A helical minibinder against a Roadblock/LAMTOR2 domain protein

The target is a Roadblock/LAMTOR2 domain-containing protein from unclassified Nitrososphaerota, possibly a single domain of it: MASKIENLEYVCKKIMDVDPTIRFVGVVNGKGKLIEGGPKQGVKPLVDQKESEMVLMEIALMARLRREHDIHLGPVNFTVSHREKVVLMTFPAGNDTIYVSATKEIDLGKVPFNISQILSSDIKK

The starting design is an 85-residue minibinder: SKEEKFEKLRKKFEKLLDELDIARQKYQESYEKSGKNSEETKKLFSALIKVRKKVVKVFAELYLVYKGNGNSSSSASFFAALFLQ

The predicted pose of the binder on its target:
Amino acid sequence: MASKIENLEYVCKKIMDVDPTIRFVGVVNGKGKLIEGGPKQGVKPLVDQKESEMVLMEIALMARLRREHDIHLGPVNFTVSHREKVVLMTFPAGNDTIYVSATKEIDLGKVPFNISQILSSDIKK
Amino acid sequence: SKEEKFEKLRKKFEKLLDELDIARQKYQESYEKSGKNSEETKKLFSALIKVRKKVVKVFAELYLVYKGNGNSSSSASFFAALFLQ
Repeated sequence: MASKIENLEYVCKKIMDVDPTIRFVGVVNGKGKLIEGGPKQGVKPLVDQKESEMVLMEIALMARLRREHDIHLGPVNFTVSHREKVVLMTFPAGNDTIYVSATKEIDLGKVPFNISQILSSDIKK
Repeated sequence: SKEEKFEKLRKKFEKLLDELDIARQKYQESYEKSGKNSEETKKLFSALIKVRKKVVKVFAELYLVYKGNGNSSSSASFFAALFLQ
């Protein structure tokens, strides 16, 4: 039986390969810590290490605030922030969040749904 | 030190996230069992709001400590700003 970390590493690699626009794939646990993943080779970070730490904590908090509405709206499938220089996406995965960044050329009609499909088939339901 | 203050607040943030999970779960279970308008569900919603306010306040404190530590070498995180809107 594969460990949680080994399965997450495989999932991150699979997501990274979905589309050439993807810059970063990571798994953020419920405490706001990056437990797997990283940037695509050659991609430079947009923010420094401490700023990244704040972003990860924000991801963990926002996931909980969104879940407060699940009883009326159903669970979140994914979120997208389309910015002038980057597209940022989050995907709930149990108590974890998959965090993906991409360039603005990404096909948002296709790629987030492809990523959701990977997570639905490769992470325990 | 500022690093020690940040780490203390980080631990408080993590503890409050656990409390938020518990409060949300209790509220949702009561909502499903007894409906939105039962007295127990209303009480649990009030408790959930109180915990949410605490965690948001601690995150704002973390952000203020971070801004004091990180302003010289990098731009502020846009994600942290989005949370506070």

The site is a helical stretch of the target with a loop beside it. Met54, Met57, Leu61 and Leu65 form a nonpolar strip, bordered at one end by Lys50, Glu51 and Glu53 and at the other by Arg64, Arg67 and Glu68, with Ile71 and His72 beyond. The loop presents Lys31 and Lys33. The binder's first helix runs along both loop and strip, and its second helix meets the strip alongside.

All structures here are predicted, and every binding outcome is computed from their interfaces rather than measured. Each step edits the template, the best design so far, and is compared with it. Edits always refer to the binder.

The first step, p.Arg24Asp, is expected to reduce affinity. Arg24, in the first helix, lies against the target's Arg67 and Glu68, despite sharing a charge with the former. Aspartate gives up that packing and brings a negative charge near Glu68. Reversing the charge probably just exchanges one repulsion for another while covering less surface. The edit is dropped.

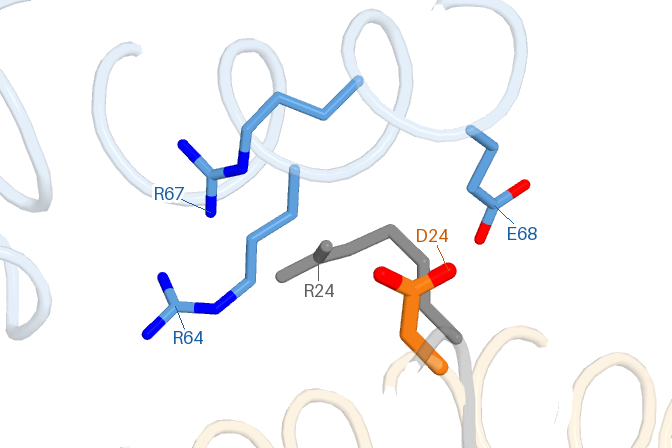
The p.Arg24Asp edit near target Arg64, Arg67 and Glu68, with the old side chain gray, the new one orange and target residues blue, as in all close-ups. Throughout, dashed lines are the polar contacts of just the one model drawn; only those that persist from model to model count as bonds in the text.

With p.Phe6His and p.Leu48Arg together, predicted binding is essentially unchanged. Phe6, early in the first helix, covers the target's Glu53, Met54 and Met57, whereas histidine only grazes Glu53. In the second helix, Arg48 keeps the leucine's contact with target Glu68 and adds a salt bridge. A loss and a gain may be cancelling, and the template stays as it is.

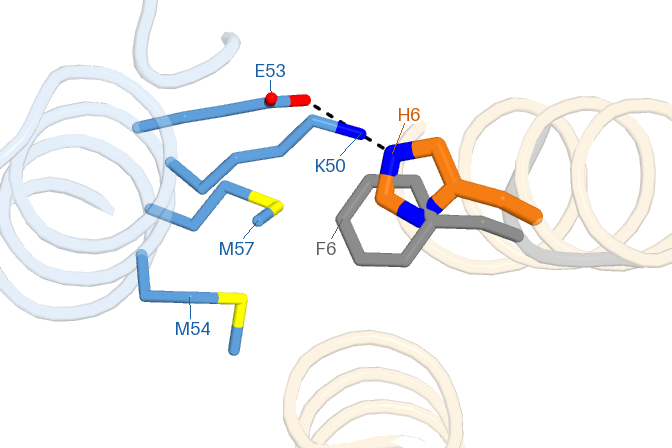
The p.Phe6His edit beside target Lys50, Glu53, Met54 and Met57.

Next come p.Glu3Asn, p.Glu14Met and p.Leu20Ile, all in the first helix, and the modelled interaction gets far weaker. No reliable bound arrangement emerges. In the template, Glu3 has no lasting contact, Leu20 rests on target Arg64, and Glu14 engages the loop through a backbone hydrogen bond with Lys31 and a salt bridge to Lys33. Methionine cannot form that bridge, a plausible cause that this combination does not isolate. All are discarded.

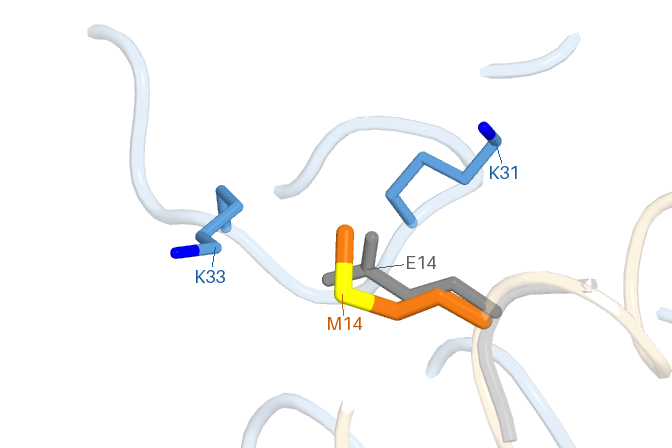
The p.Glu14Met edit with target Lys31 and Lys33.

The single edit p.Tyr66Glu gives a design predicted to bind more weakly. At the end of the second helix, Tyr66 spreads over the target's Lys50, Glu51 and Met54. Glutamate retains only Lys50, and the binder shifts on the target. A charge complementary to the lysine apparently does not make up for the ring's surface, so the template keeps its tyrosine.

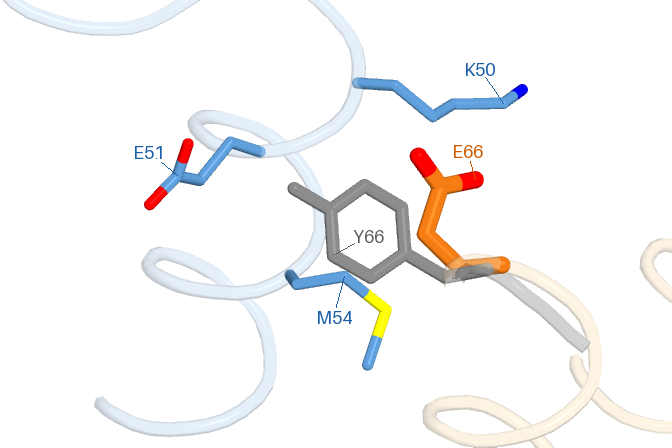
The p.Tyr66Glu edit with target Lys50, Glu51 and Met54.

Combining p.Leu17His, p.Ser74Leu and p.Ser75Thr is expected to reduce affinity sharply. The complex no longer takes a dependable shape. Both serines lie in the third helix without steady target contact, while Leu17, in the first, sits against the target's Leu61 and Arg64. A polar ring at that partly oily spot is the likeliest problem, although the other edits could disturb the binder's fold. None is kept.

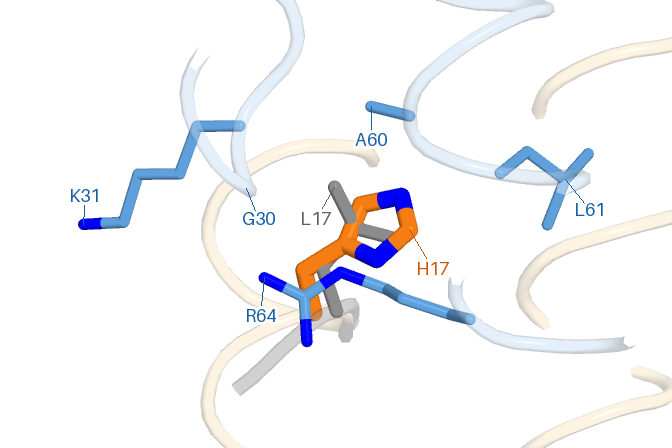
The p.Leu17His edit among target Gly30, Lys31, Ala60, Leu61 and Arg64.

After p.Leu20Met, the modelled interaction is about as strong as before. Methionine lies against target Arg64 just as leucine does. The long aliphatic stem of an arginine can presumably accommodate either nonpolar partner. With nothing gained, the template is retained.

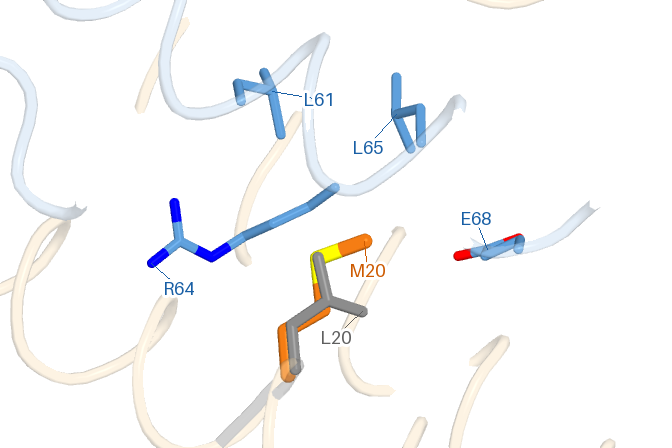
The p.Leu20Met edit near target Leu61, Arg64, Leu65 and Glu68.

The pair p.Arg10Val and p.Gln28Tyr, both in the first helix, is predicted to weaken binding. Although close to the like charge of target Lys33, Arg10 hydrogen-bonds to the Lys31 backbone, pairs with Glu53 and lies across Lys33 and Met57. Valine keeps only Met57. Tyr28 improves on the glutamine's faint touch of target Ile71 and bonds to the backbone of Arg67 and Glu68, but these gains seem not to repay the loss at the loop. The pair is set aside.

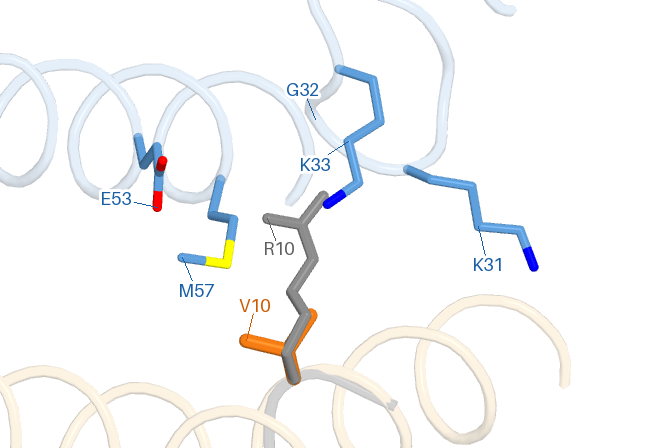
The p.Arg10Val edit with target Lys31, Gly32, Lys33, Glu53 and Met57.

When p.Arg24Phe accompanies p.Tyr66Glu, the design is predicted to bind more tightly. Phe24 covers the target's Arg67 and Glu68 without the arginine's repulsive charge, and binder Asp21 gains a salt bridge to Arg67. Glu66 touches target Lys50 and Met54 but approaches the like charge of Asp48. Since p.Tyr66Glu alone is unfavorable, the benefit most likely comes from the phenylalanine. Both edits enter the template.

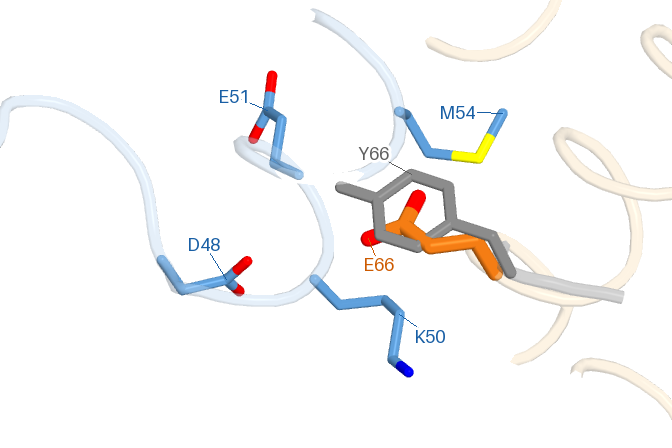
The p.Tyr66Glu edit with target Asp48, Lys50, Glu51 and Met54.

A step with p.Glu14Leu, p.Lys67Glu and p.Ala80Val makes the modelled interaction much weaker. Leu14 still touches target Lys31 but loses the hydrogen bond and the Lys33 salt bridge. The binder shifts, and its Arg10 lets go of the loop backbone. Position 67, in the second helix, loses a marginal contact with target Glu51, and position 80, in the third, has no steady contact either way. The loosened hold on the loop is the most visible explanation, and the template stands.

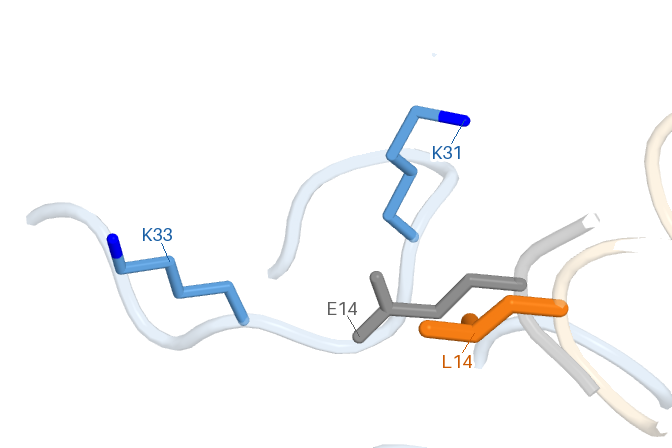
The p.Glu14Leu edit facing target Lys31 and Lys33.

For p.Asp21Trp, p.Val55Ser and p.Phe59Ile, the expected result is a large loss of affinity. No convincing complex is obtained. In the template, Asp21 bridges the target's Arg64 and Arg67. From the second helix, Val55 meets target Leu61, and Phe59 spans Met54, Met57, Glu58 and Leu61. The step removes a complementary charge and reduces nonpolar cover of the strip at once, so the cost cannot be apportioned. The edits are rejected.

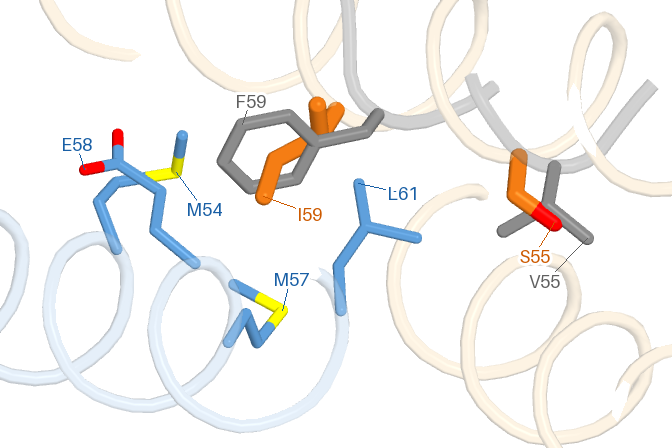
The p.Phe59Ile and p.Val55Ser edits over target Met54, Met57, Glu58 and Leu61.

The neighboring edits p.Leu17Glu and p.Asp18Tyr yield a design predicted to bind far more weakly. Its placement on the target becomes uncertain. The template's Leu17 leans on target Arg64, and Asp18 pairs with target Lys31. Tyrosine forfeits that salt bridge, while glutamate, though opposite in charge to the arginine, may be costly to bury beside the strip. Neither is carried forward.

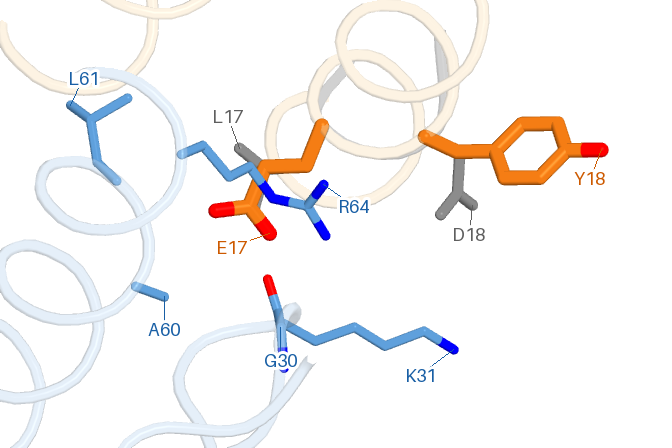
The p.Leu17Glu and p.Asp18Tyr edits near target Gly30, Lys31, Ala60, Leu61 and Arg64.

With p.Phe24His and p.Leu84Glu, the modelled interaction gets weaker. His24 reaches target Glu68 but no longer Arg67, and binder Asp21 loses its bridge to that arginine. Position 84, in the third helix, makes no steady contact before or after. The smaller, more polar ring probably supports Arg67 less well, although the second edit may contribute. The template is unchanged.

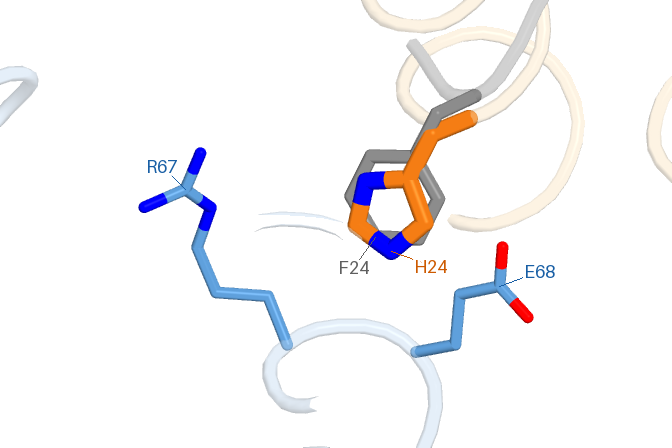
The p.Phe24His edit beside target Arg67 and Glu68.

Together, p.Leu48Ile, p.Glu66Asp and p.Leu84Ile are expected to reduce affinity greatly. The local contacts explain little: position 48 still just brushes target Glu68, Asp66 still meets Lys50 and Met54, and position 84 stays out of steady contact. Elsewhere, binder Glu14 loses its salt bridge to target Lys33, and Asp21 its bridge to Arg67. Isoleucine and aspartate favor helices less than the residues they replace, which could act indirectly. These edits are dropped.

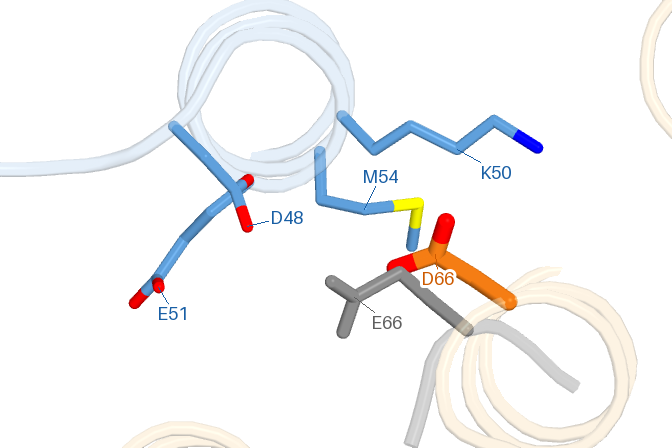
The p.Glu66Asp edit with target Asp48, Lys50, Glu51 and Met54.

On its own, p.Leu48Tyr is expected to enhance affinity. Where the template's leucine hardly reaches target Glu68, tyrosine lies against it and donates a hydrogen bond, and the binder settles into a shifted position. The ring and hydroxyl appear to suit a glutamate, which offers both a short hydrocarbon stem and an acceptor at its tip. Tyr48 joins the template.

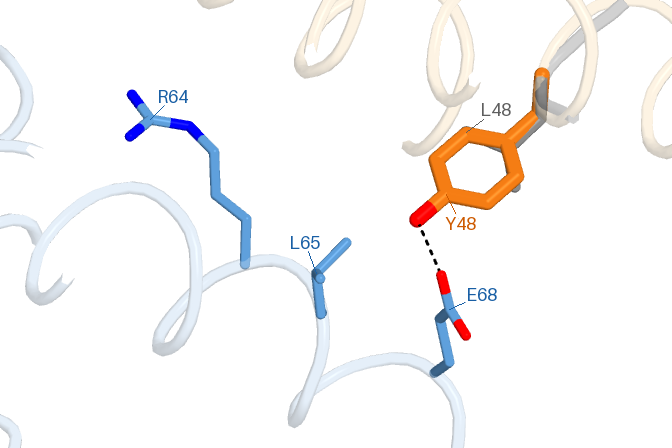
The p.Leu48Tyr edit near target Arg64, Leu65 and Glu68.

The design carrying p.Glu14Ala and p.Leu20Ile is predicted to bind much more weakly. Ala14 preserves the backbone hydrogen bond with target Lys31 but has neither the glutamate's packing nor its bridge to Lys33. Ile20 scarcely meets target Arg64, the binder moves, and its Arg10 loses the bond to the Lys31 backbone. Either edit could be responsible, and both are discarded.

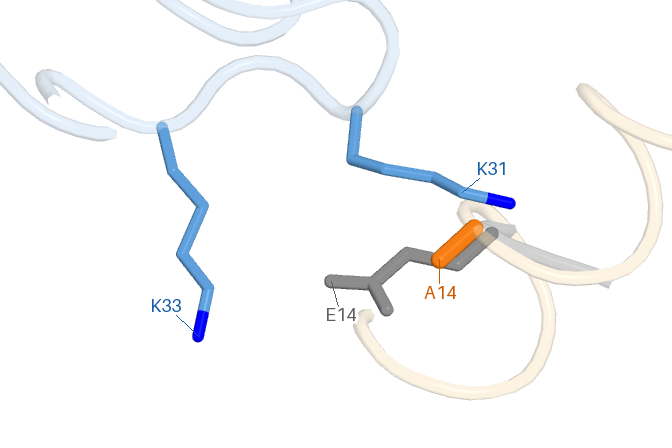
The p.Glu14Ala edit with target Lys31 and Lys33.

Introducing p.Glu14Arg with p.Phe24Val weakens the modelled interaction markedly. Arg14 reaches the loop and bonds to the backbone of target Lys31, but it sets a positive charge beside Lys33 where a salt bridge had been. Val24 makes no lasting contact in place of the ring's cover of target Arg67 and Glu68. The binder shifts, and Arg10 again loses its bond to Lys31. Both changes plausibly cost something, and neither is adopted.

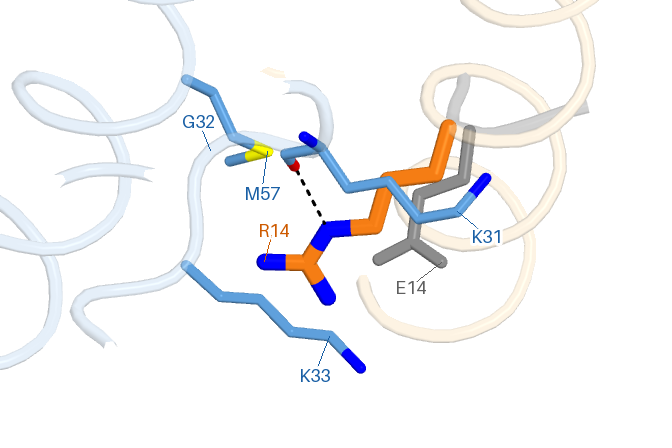
The p.Glu14Arg edit among target Lys31, Gly32, Lys33 and Met57.

With p.Phe6Trp, p.Phe13His and p.Asp21Asn, predicted affinity falls steeply. The binder finds no well-defined position. In the template's first helix, Phe6 rests on target Met54 and Met57, Phe13 on Met57, and Asp21 pairs with Arg64 and Arg67. Extra bulk, added polarity against a methionine and a neutralized charge are all possible causes. The template stays.

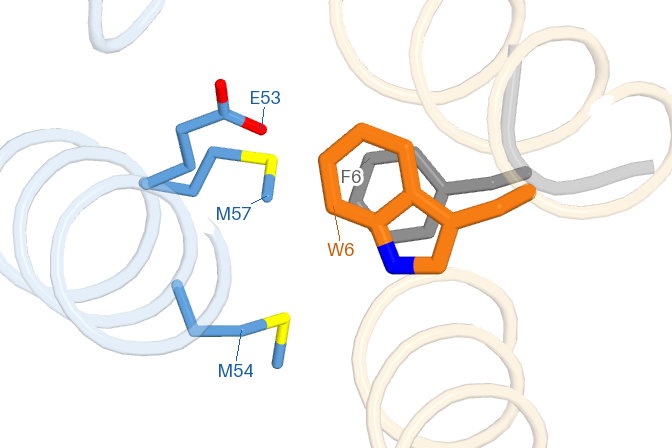
The p.Phe6Trp edit with target Glu53, Met54 and Met57.

The combination of p.Leu20Met, p.Tyr63Phe and p.Asn69Met makes the modelled interaction stronger. The binder shifts, and Met20 now reaches target Leu61 as well as Arg64. Phe63, in the second helix, has less contact with target Met54 than the tyrosine had, and Met69, in a binder loop, has no steady contact. The longer reach of Met20 may help, but that edit made no difference alone in an earlier template, so the credit belongs to the set. All three are carried forward.

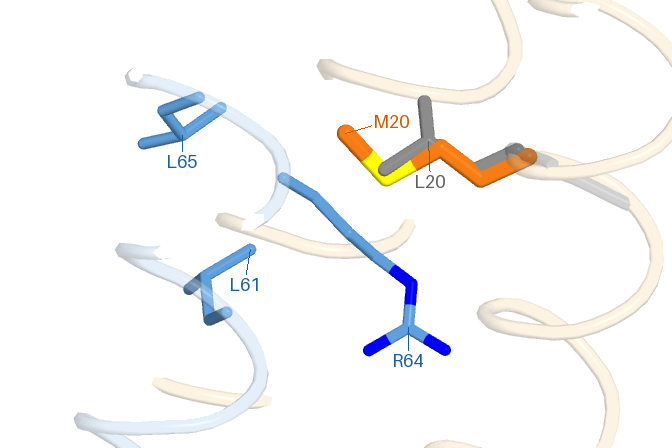
The p.Leu20Met edit with target Leu61, Arg64 and Leu65.

The edit p.Phe24Tyr leaves predicted affinity about level. Tyrosine covers the target's Arg67 and Glu68 as phenylalanine does and adds a hydrogen bond to the Arg67 backbone. The ring seems to be what counts, with the new bond perhaps only repaying the hydroxyl's lost contact with water. Phe24 remains.

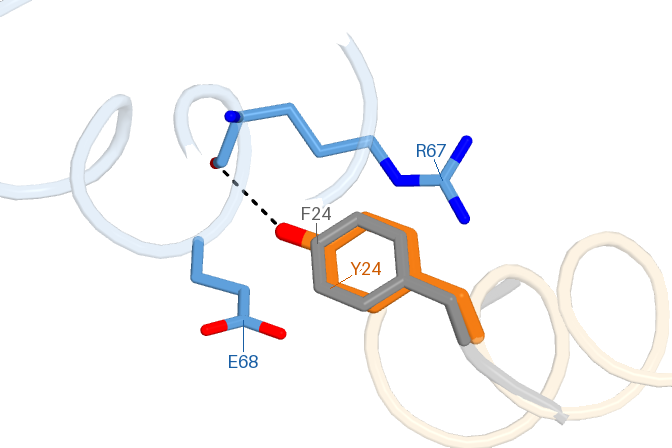
The p.Phe24Tyr edit against target Arg67 and Glu68.

The best design carries p.Leu20Met, p.Arg24Phe, p.Leu48Tyr, p.Tyr63Phe, p.Tyr66Glu and p.Asn69Met. Its interface is modelled with confidence, and it is predicted to bind far more tightly than the starting design.

Its sequence is: SKEEKFEKLRKKFEKLLDEMDIAFQKYQESYEKSGKNSEETKKLFSAYIKVRKKVVKVFAELFLVEKGMGNSSSSASFFAALFLQ

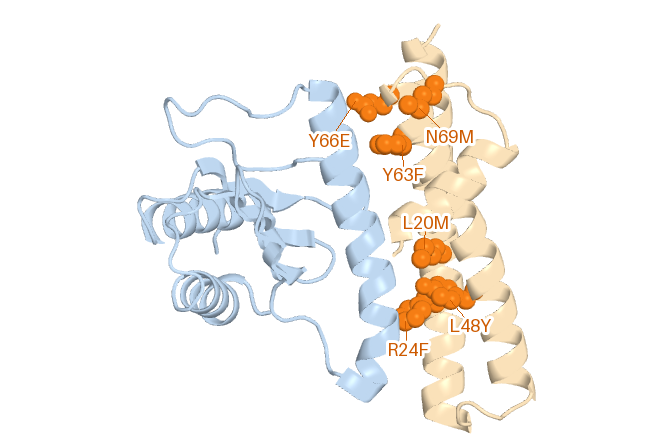
The final complex, with the target pale blue, the binder pale orange and the side chains that differ from the start as orange spheres.

The predictions favor a binder that covers this target's nonpolar strip and matches the charges on either side. Binder Phe6, Phe13, Phe59 and Leu62 lie over the target's Met54 and Met57 patch, while Leu17 and Met20 follow the stem of Arg64, with Met20 also reaching Leu61. In the final model, the third helix adds Phe83 against target Glu58 and Leu84 against Leu65. At the target's lysine loop, the favored arrangement is Arg10 for backbone hydrogen bonds, with acidic Glu14 and Asp18 for Lys33 and Lys31. Binder Asp21 likewise complements target Arg64 and Arg67.

The clearest predicted gains come around target Arg67 and Glu68. Binder position 24 does best with phenylalanine or tyrosine, and position 48 with tyrosine, which joins Arg52 in engaging Glu68. Glu66 is carried along rather than shown to help, since tyrosine does better there in the only direct comparison.

The predictions disfavor an acidic or small residue at binder position 24, polar residues at 17, isoleucine at 20, less nonpolar bulk at 55 and 59, and loss of the charges at 10, 14, 18 and 21. Most of these cautions rest on combined edits, so they are firmer as a pattern than for any single residue.